An isoleucine on the face of a helix lay at the heart of this site, with charged side chains around it and the edge of a strand nearby. The target was a LytR/AlgR family response regulator transcription factor from Ruminococcus bicirculans, possibly just one domain of it, and the binder was a 90-residue miniprotein. All the complexes were modelled, and the binding outcomes drawn from them are predictions rather than measurements.

Target: MIRVAICDDDKHMQESLSKYLLDYSIQCDREIDHAEFDTCEELMDEYLKGNSFDVILLDIEFKNNDEKQMNGIELGKRLRGLYANDNTAIVYVTSYGEYAIDSIKIRPYDYIKKPITYERIVEFFETYYLDQAKRKKGV

Starting binder: MIKLKREILLEQTIYDGDLKIVYVIFKDGDGYELYVQIKDKKDKLYHLKREFESFEKAKAFLQSFKLESKKYKDIFGFLYKLYVEVVKKQ

Structure prediction before any mutation:
């Protein structure tokens, strides 16, 4: 079983990703559990409590003009800096293509431009599971 | 490319306060399965699986399950009744 974090302040996006994860878990017989986070700070708080995730589906920009909010690039940098041995697959799911270059140092596992489709999520996870099988065998 | 092992035939999501309740009927080989899940944002709180011989039997059970659940103030009390029904049919 893998644990997936969804970090996006768009409720429609959270609902879509949650549905895609459930549908994928059933259709492809994968054990997946997920948690939803409205802000990067909430997700960072879970890590500070000693919790972690195998996959993070992470938006970059959060639409709150009245508060200082950590964006997805900053969260990725903090996770890599604070948890050096962390093998978490960080996957950016965002409308903004320009951040792809800025994210290179975070070494994201994948970068997915919105709008997201079920087929793209399945493609990501099938690649992810194949890569996990290869790492277990030392390839 | 995508290797699908199961076919989703019906899926419904209901929100009850902070709870998300999902009902799925899917085909698995020659059989059919009803899956019910209750979770909040962070955790899966409860789930139930039951096999049926046909989609129509699974759908009829789901509709009866929904009608019965309206008689309870507490969805967990109803799910305990469903669990008892599943165990007794073994």
């Amino acid at each position: 079983m893998i644990r997936v974090a969804i970090c996006d302040d768009d409720k429609h996006m959270q609902e879509s990703l949650s549905k895609y994860l459930l549908d994928y878990s059933i259709q492809c017989d994968r054990e997946i559990d997920h948690a939803e986070f409205d802000t990067c700070e909430e997700l960072m708080d879970e890590y500070l409590k000693g919790n972690s995730f195998d996959v993070i589906l992470l938006d970059i920009e959060f639409k709150n003009n009245d508060e200082k909010q950590m964006n997805g690039i900053e969260l990725g940098k903090r996770l890599r800096g604070l948890y050096a041995n962390d093998n978490t697959a960080i996957v950016y799911v965002t409308s903004y293509g320009e951040y792809a270059i800025d994210s290179i140092k975070i070494r994201p596992y994948d970068y997915i431009k919105k709008p997201i489709t079920y087929e793209r999520i399945v493609e990501f996870f099938e690649t992810y599971y194949l890569d996990q099988a290869k790492r277990k065998k030392g390839v | 490319m995508i290797k699908l092992k199961r076919e989703i035939l019906l899926e419904q999501t209901i929100y009850d306060g902070d709870l998300k309740i999902v009902y799925v009927i899917f085909k698995d080989g020659d059989g059919y399965e009803l899956y019910v899940q209750i979770k909040d944002k962070k955790d899966k709180l409860y789930h139930l699986k039951r096999e049926f011989e046909s989609f129509e039997k699974a759908k009829a059970f789901l509709q009866s399950f929904k009608l019965e659940s309206k008689k309870y103030k507490d969805i967990f009390g109803f799910l305990y009744k469903l669990y008892v029904e599943v165990v007794k049919k073994q």

That isoleucine, target I26, was surrounded by binder R6, I8, V24 and F26. The binder's N-terminal loop ran past target Q27 and reached V122 on another helix, while binder K39, K41 and K42 lay along the target strand from H34 to D38. Each variant was made from the best design so far and compared with it.

## Variant 1: the first strand

The binder changes were I8→L and Y15→N. I8 had rested against target D23, I26 and Q27, while Y15 only grazed target E15. The pair was predicted to be strongly deleterious, and no reliable binding pose emerged. Isoleucine's β-branched shape suits a strand and may have fitted this helix better than leucine, but losing the tyrosine ring could also have been responsible.

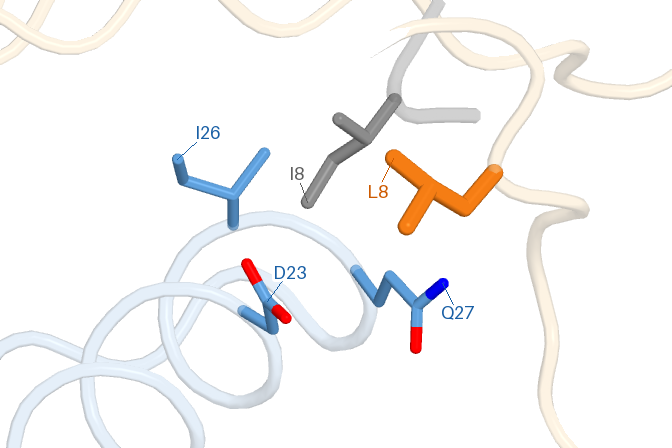
I8→L beside target D23, I26 and Q27, with the old side chain gray, the new one orange and the target blue. The close-ups each come from a single predicted structure, whose polar contacts are dashed; a bond that most other predictions lack is treated as absent in the text.

## Variant 2: the N-terminal loop

Next came K5→L and R6→N. Both old residues had made backbone hydrogen bonds with target Q27, and R6 also lay against I26 and formed a salt bridge with D29. The predicted effect was severely deleterious, leaving the binder's placement uncertain. Since K5 had bonded through its backbone, R6 was the likelier cause: asparagine has neither arginine's reach nor its charge.

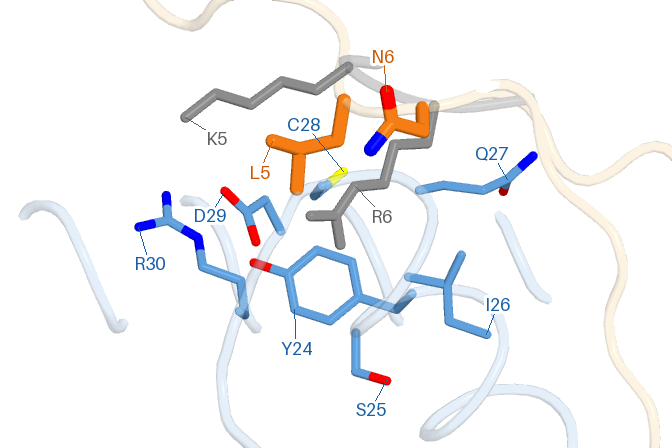
K5→L and R6→N, overlaid on the earlier pose, near target I26, Q27 and D29.

## Variant 3: positions 2 and 11

I2→T altered the binder's contact with target V122. It came with E11→D, at a glutamate that formed a salt bridge with target K19 while sitting near the like-charged D23. Together they were predicted to be highly deleterious, and no dependable complex formed. Threonine brought a hydroxyl to a nonpolar contact, and aspartate may have been too short for K19; either could have mattered.

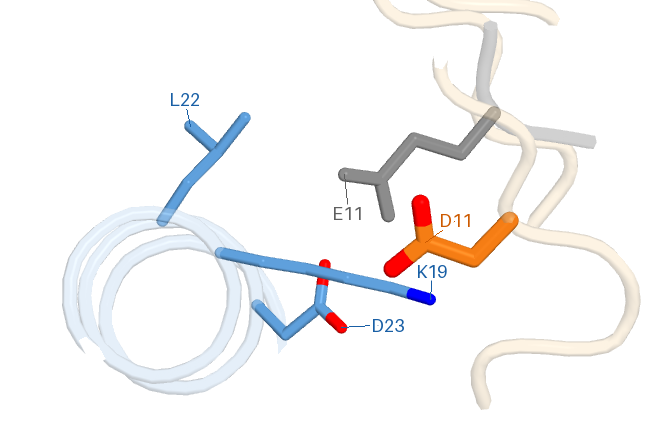
E11→D near target K19, L22 and D23.

## Variant 4: positions 2 and 4

Here the binder received I2→P and L4→F. I2 had touched target V122, and L4 had leaned on Q27. This combination was predicted to be beneficial and became the best design so far.

P2 kept V122 and added target E126, F4 spanned Q27 and C28, and the unchanged binder M1 settled against E119 and V122. Proline may have stiffened the loop while keeping it nonpolar, and the phenyl ring offered a broader surface to the helix end. Their separate contributions remained unknown.

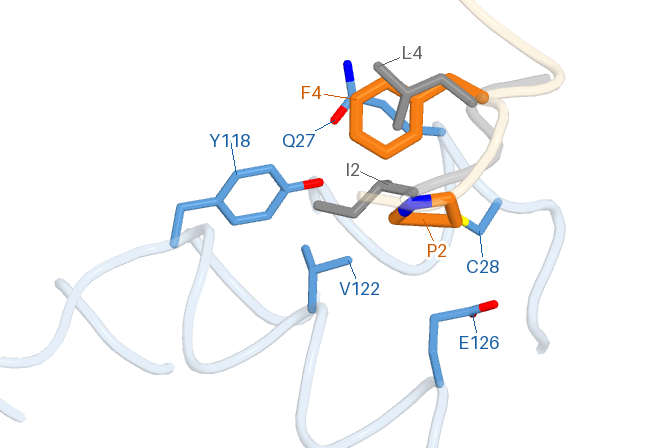
I2→P and L4→F among target Q27, C28, Y118, V122 and E126.

## Variant 5: across the sheet

This variant combined D16→Q, V22→T, V36→I and K39→M. Binder V22 had contacted target L22, and K39 had lain against H34, hydrogen-bonding to its backbone. D16 and V36 had no lasting target contact. The set was predicted to be markedly deleterious.

The binder shifted. T22 still met target L22, now joined by binder Y35, and M39 touched H34 and E36 without the hydrogen bond. Binder K41 lost its hold on E36 and D38. Methionine cannot donate a side-chain hydrogen bond, so removing the lysine plausibly loosened this edge, though threonine also made the contact with L22 more polar.

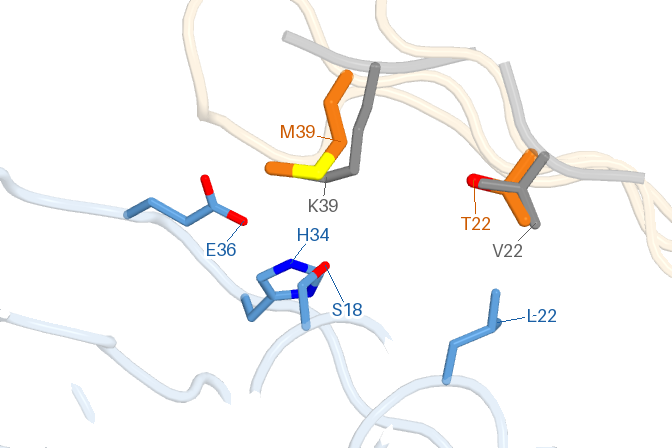
K39→M and V22→T with target S18, L22, H34 and E36.

## Variant 6: both termini and the second strand

The changes were M1→P, R6→N, F26→Y and K89→Q. Binder M1 had covered target E119 and V122, R6 had paired with D29, and both R6 and F26 had flanked I26. K89 had no steady partner. The prediction was strongly deleterious, with no trustworthy pose. Losing the arginine again was one possible cause, alongside a shorter first residue and a new hydroxyl near the hydrophobic I26.

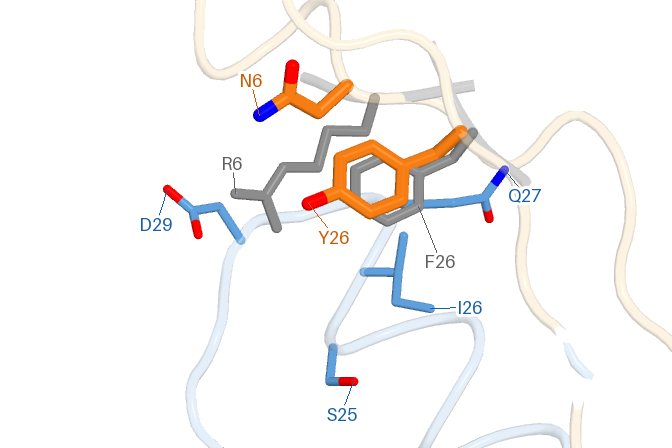
R6→N and F26→Y, superposed on the earlier pose, beside target S25, I26, Q27 and D29.

## Variant 7: positions 1 and 11

M1→V shortened the binder side chain lying over target E119 and V122, and E11→M replaced the partner of target K19. These changes were predicted to be very deleterious, and the binder found no definite position. Methionine would have eased any repulsion from target D23 but surrendered the salt bridge, perhaps a poor trade. Valine's shorter reach was another possibility.

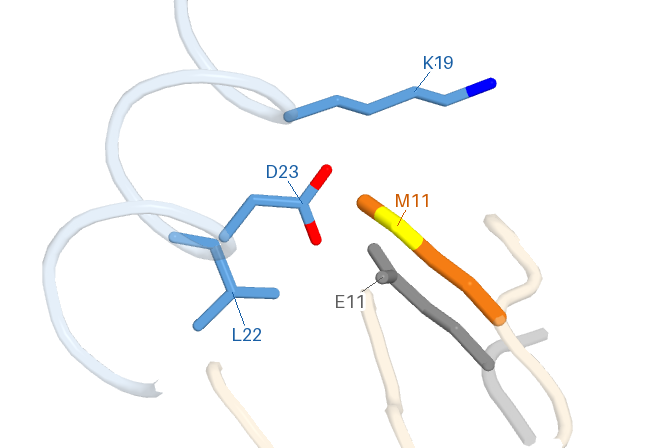
E11→M beside target K19, L22 and D23.

## Variant 8: positions 15 and 42

Y15→H was paired with K42→E. In the best design so far, binder Y15 hydrogen-bonded to target E15, while K42 bonded to the backbone of E36 and rested on F37. A heavily deleterious effect was predicted, and the docking became uncertain. Glutamate probably suited this acidic stretch of the target poorly, and histidine may have fallen short of E15.

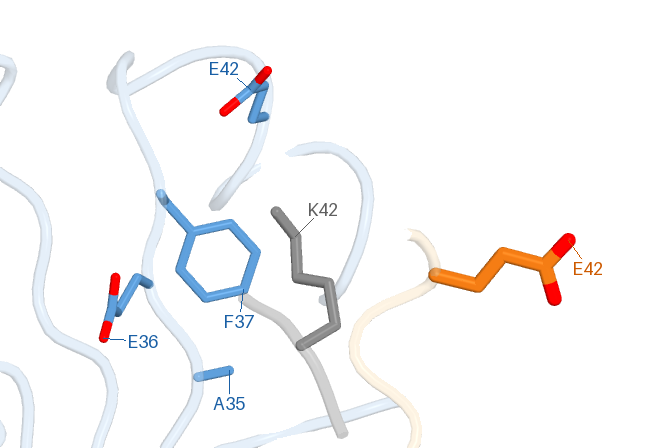
K42→E, placed on the earlier pose, near target A35, E36, F37 and E42.

## Variant 9: two basic residues

R6→N returned, now with K41→R. Binder R6 had engaged target I26, Q27 and D29; K41 had paired backbones with E36 and formed a salt bridge with D38. The variant was predicted to be sharply deleterious and gave no convincing complex. Arginine preserved the charge at 41, so suspicion fell mainly on position 6, although the bulkier group was never tested alone.

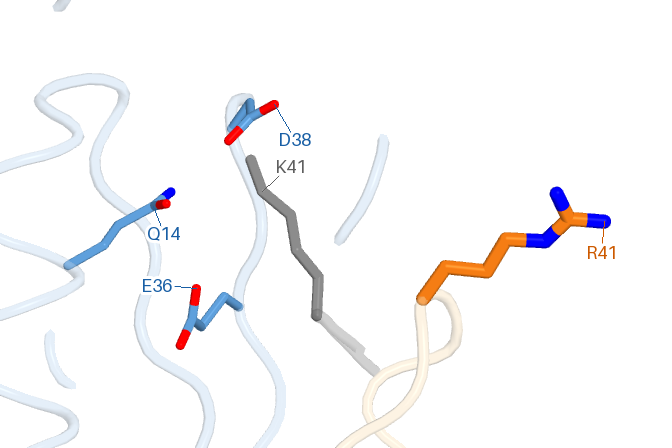
K41→R, overlaid on the earlier pose, with target Q14, E36 and D38.

## Variant 10: the loop and two strands

This time R6→N accompanied E11→S, Y15→H and Y35→A. Binder R6 and E11 had formed salt bridges with target D29 and K19, Y15 had hydrogen-bonded to E15, and Y35 had brushed L22. The outcome was predicted to be strongly deleterious, without a settled pose. Every replacement was smaller and both charges were gone, so several losses may have added up.

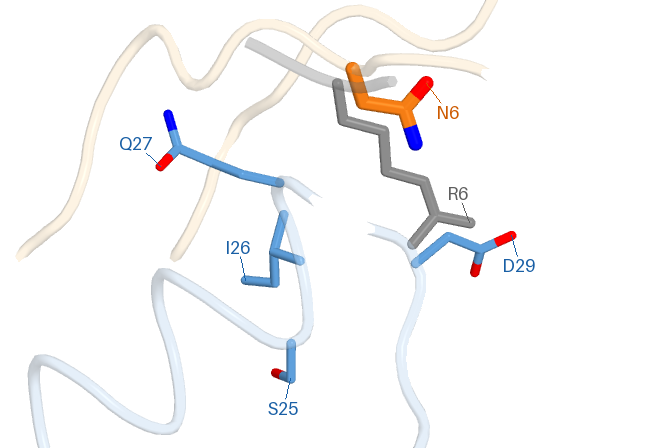
R6→N, set on the earlier pose, beside target S25, I26, Q27 and D29.

## Variant 11: three strands and a loop

The binder took T13→I, K20→R, Q37→E and D43→N. K20 had formed a salt bridge with target E36, and Q37 had skimmed L22, while T13 and D43 had no persistent contacts. Predicted to be beneficial, this set was carried forward as the best design so far.

I13 now lay against target K19, and R20 lightly touched S18, K19 and H34 instead of pairing with E36. E37 and N43 made no steady contact, and binder Y15 lost its hydrogen bond to E15 while staying against it. Isoleucine covering the lysine's aliphatic stem was a plausible gain, but with polar contacts lost too, the interface only partly explained the result.

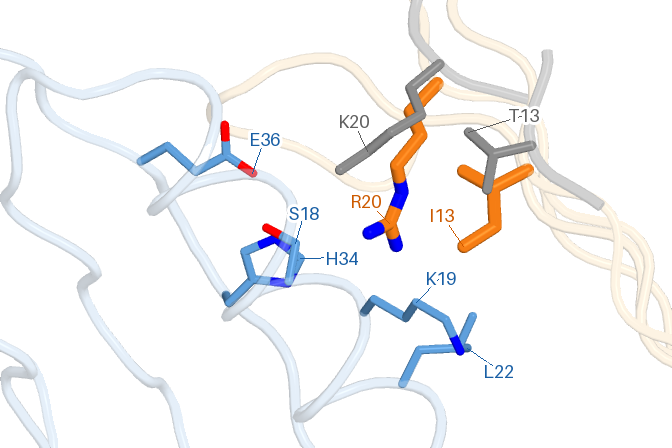
K20→R and T13→I among target S18, K19, L22, H34 and E36.

## Variant 12: positions 11 and 42

E11→S and K42→E were tried together. Binder E11 had paired with target K19, and K42 had met F37 and the E36 backbone. The predicted consequence was severely deleterious, with no reliable placement. Serine could not keep the salt bridge, and glutamate brought negative charge to an acidic region, so complementarity probably suffered in both places.

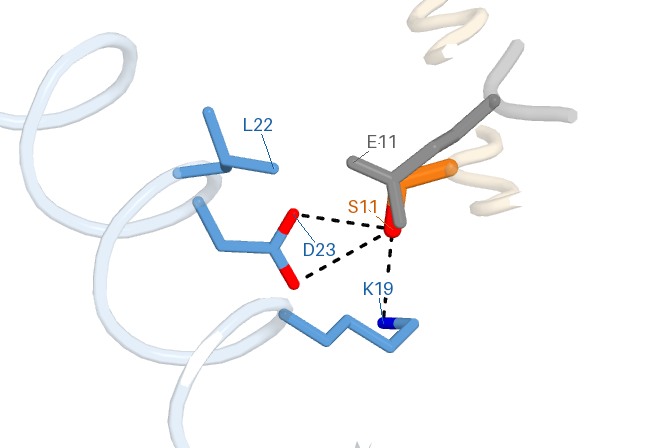
E11→S near target K19, L22 and D23.

## Variant 13: along the target helices

The changes were M1→A, R6→L, E11→R and V22→I. Binder M1 had touched target E119 and V122, R6 had held I26, Q27 and D29, E11 had paired with K19, and V22 had met L22. They were predicted to be highly deleterious, and no clear binding mode remained. Leucine could offer I26 a nonpolar surface but D29 no charge, and arginine at 11 would face a lysine. No single cause could be separated.

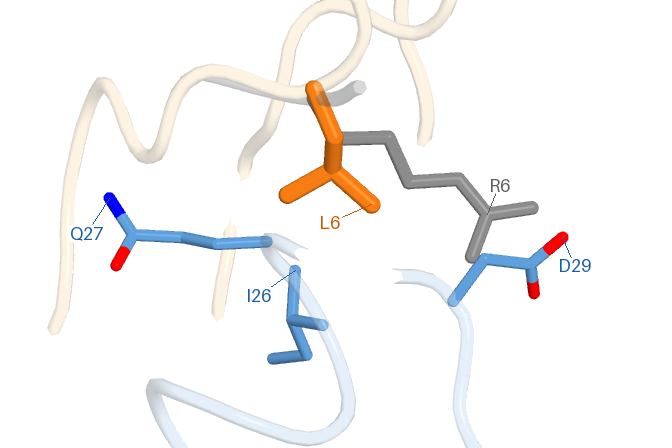
R6→L, superposed on the earlier pose, with target I26, Q27 and D29.

## Variant 14: two aromatic residues

Y32→F lay in the binder's third strand and F78→L in its second helix; neither old residue had steadily touched the target. The pair was predicted to be neutral and was not kept. The new side chains also stayed clear of the target, which probably explained the indifference. A salt bridge appeared between binder K42 and target E42, without evident predicted benefit.

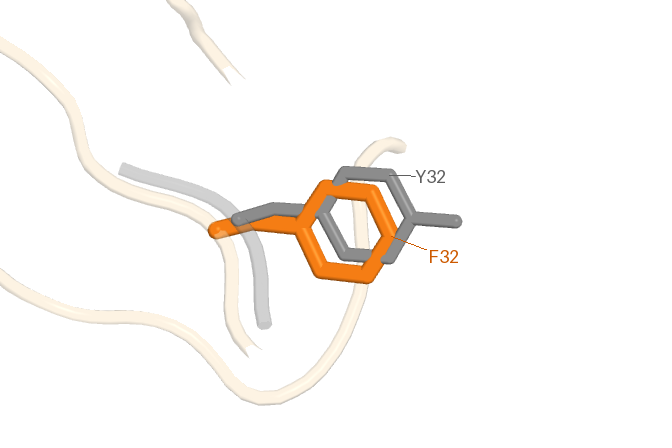
Y32→F, with no target residue near enough to be drawn.

## Variant 15: positions 11 and 15

E11→K reversed the charge facing target K19 and D23, and Y15→I replaced the binder ring resting on target E15. The variant was predicted to be strongly deleterious and lacked a credible pose. Lysine might have paired with D23, but as with arginine, any such attraction seemed not to offset the losses. Position 15 had also changed, leaving the blame shared.

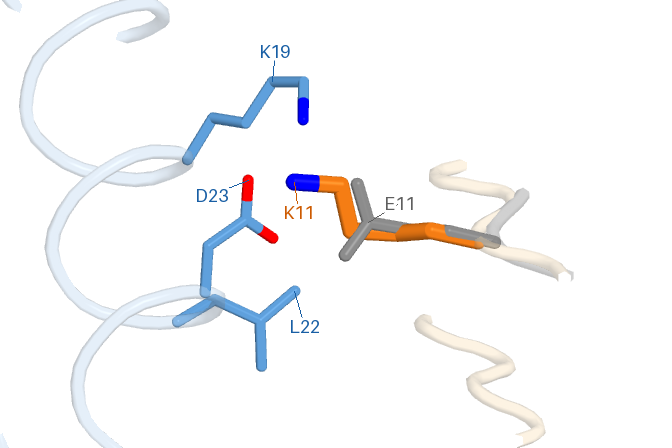
E11→K, laid over the earlier pose, beside target K19, L22 and D23.

## Variant 16: positions 6 and 64

R6→N was combined with S64→E. Binder R6 had contacted target I26, Q27 and D29, whereas S64, in the first helix, had no stable target contact. The prediction was profoundly deleterious, and the pose was again unresolved. With the other change outside the interface, this was the clearest evidence for the arginine's role, though an indirect effect of E64 could not be excluded.

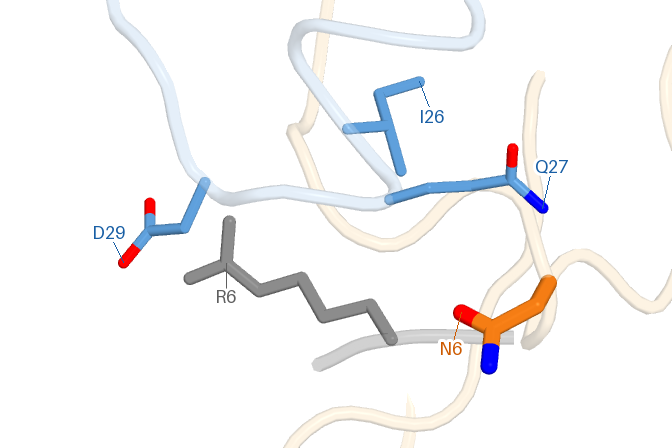
R6→N, overlaid on the earlier pose, near target I26, Q27 and D29.

## The resulting design

The best design overall was variant 11, carrying I2→P, L4→F, T13→I, K20→R, Q37→E and D43→N. Together these changes were predicted to be strongly beneficial relative to the start, and the interface was modelled with confidence.

Final binder: MPKFKREILLEQIIYDGDLRIVYVIFKDGDGYELYVEIKDKKNKLYHLKREFESFEKAKAFLQSFKLESKKYKDIFGFLYKLYVEVVKKQ

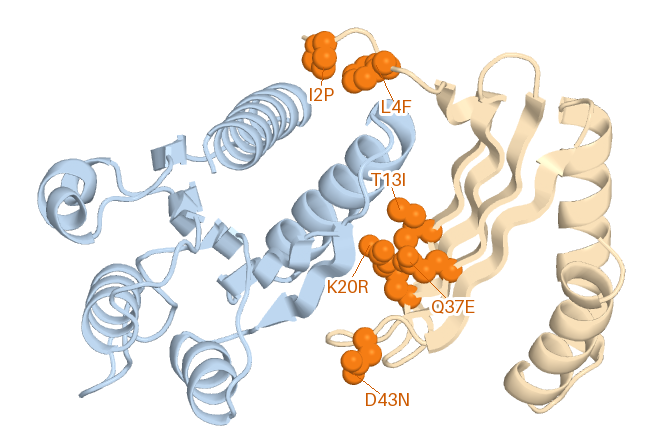
The whole final complex, with the target pale blue, the binder pale orange and side chains differing from the start as orange spheres.

## What the target wants

The predictions favored a hydrophobic binder face, with I8, V22, V24 and F26 over target L22 and I26, bordered by long charged side chains. Binder R6 was the best-supported anchor, lying along I26 and reaching D29, and glutamate at 11 was the preferred partner for K19. Every variant altering either was predicted to be deleterious, though each carried other changes too.

Along the target's acidic strand edge, the models favored lysines at binder 39, 41 and 42, combining hydrogen bonds to the backbone with positive charge. Predicted gains came in variants that extended nonpolar contact at the margins: P2 and the neighbouring M1 on target V122, F4 over Q27 and C28, and I13 on K19. Tyrosine remained the preferred residue at 15, beside target E15.

The predictions argued against shortening, neutralizing or reversing the charged anchors, placing an acid at binder 42, and, more tentatively, adding hydroxyls to the hydrophobic face.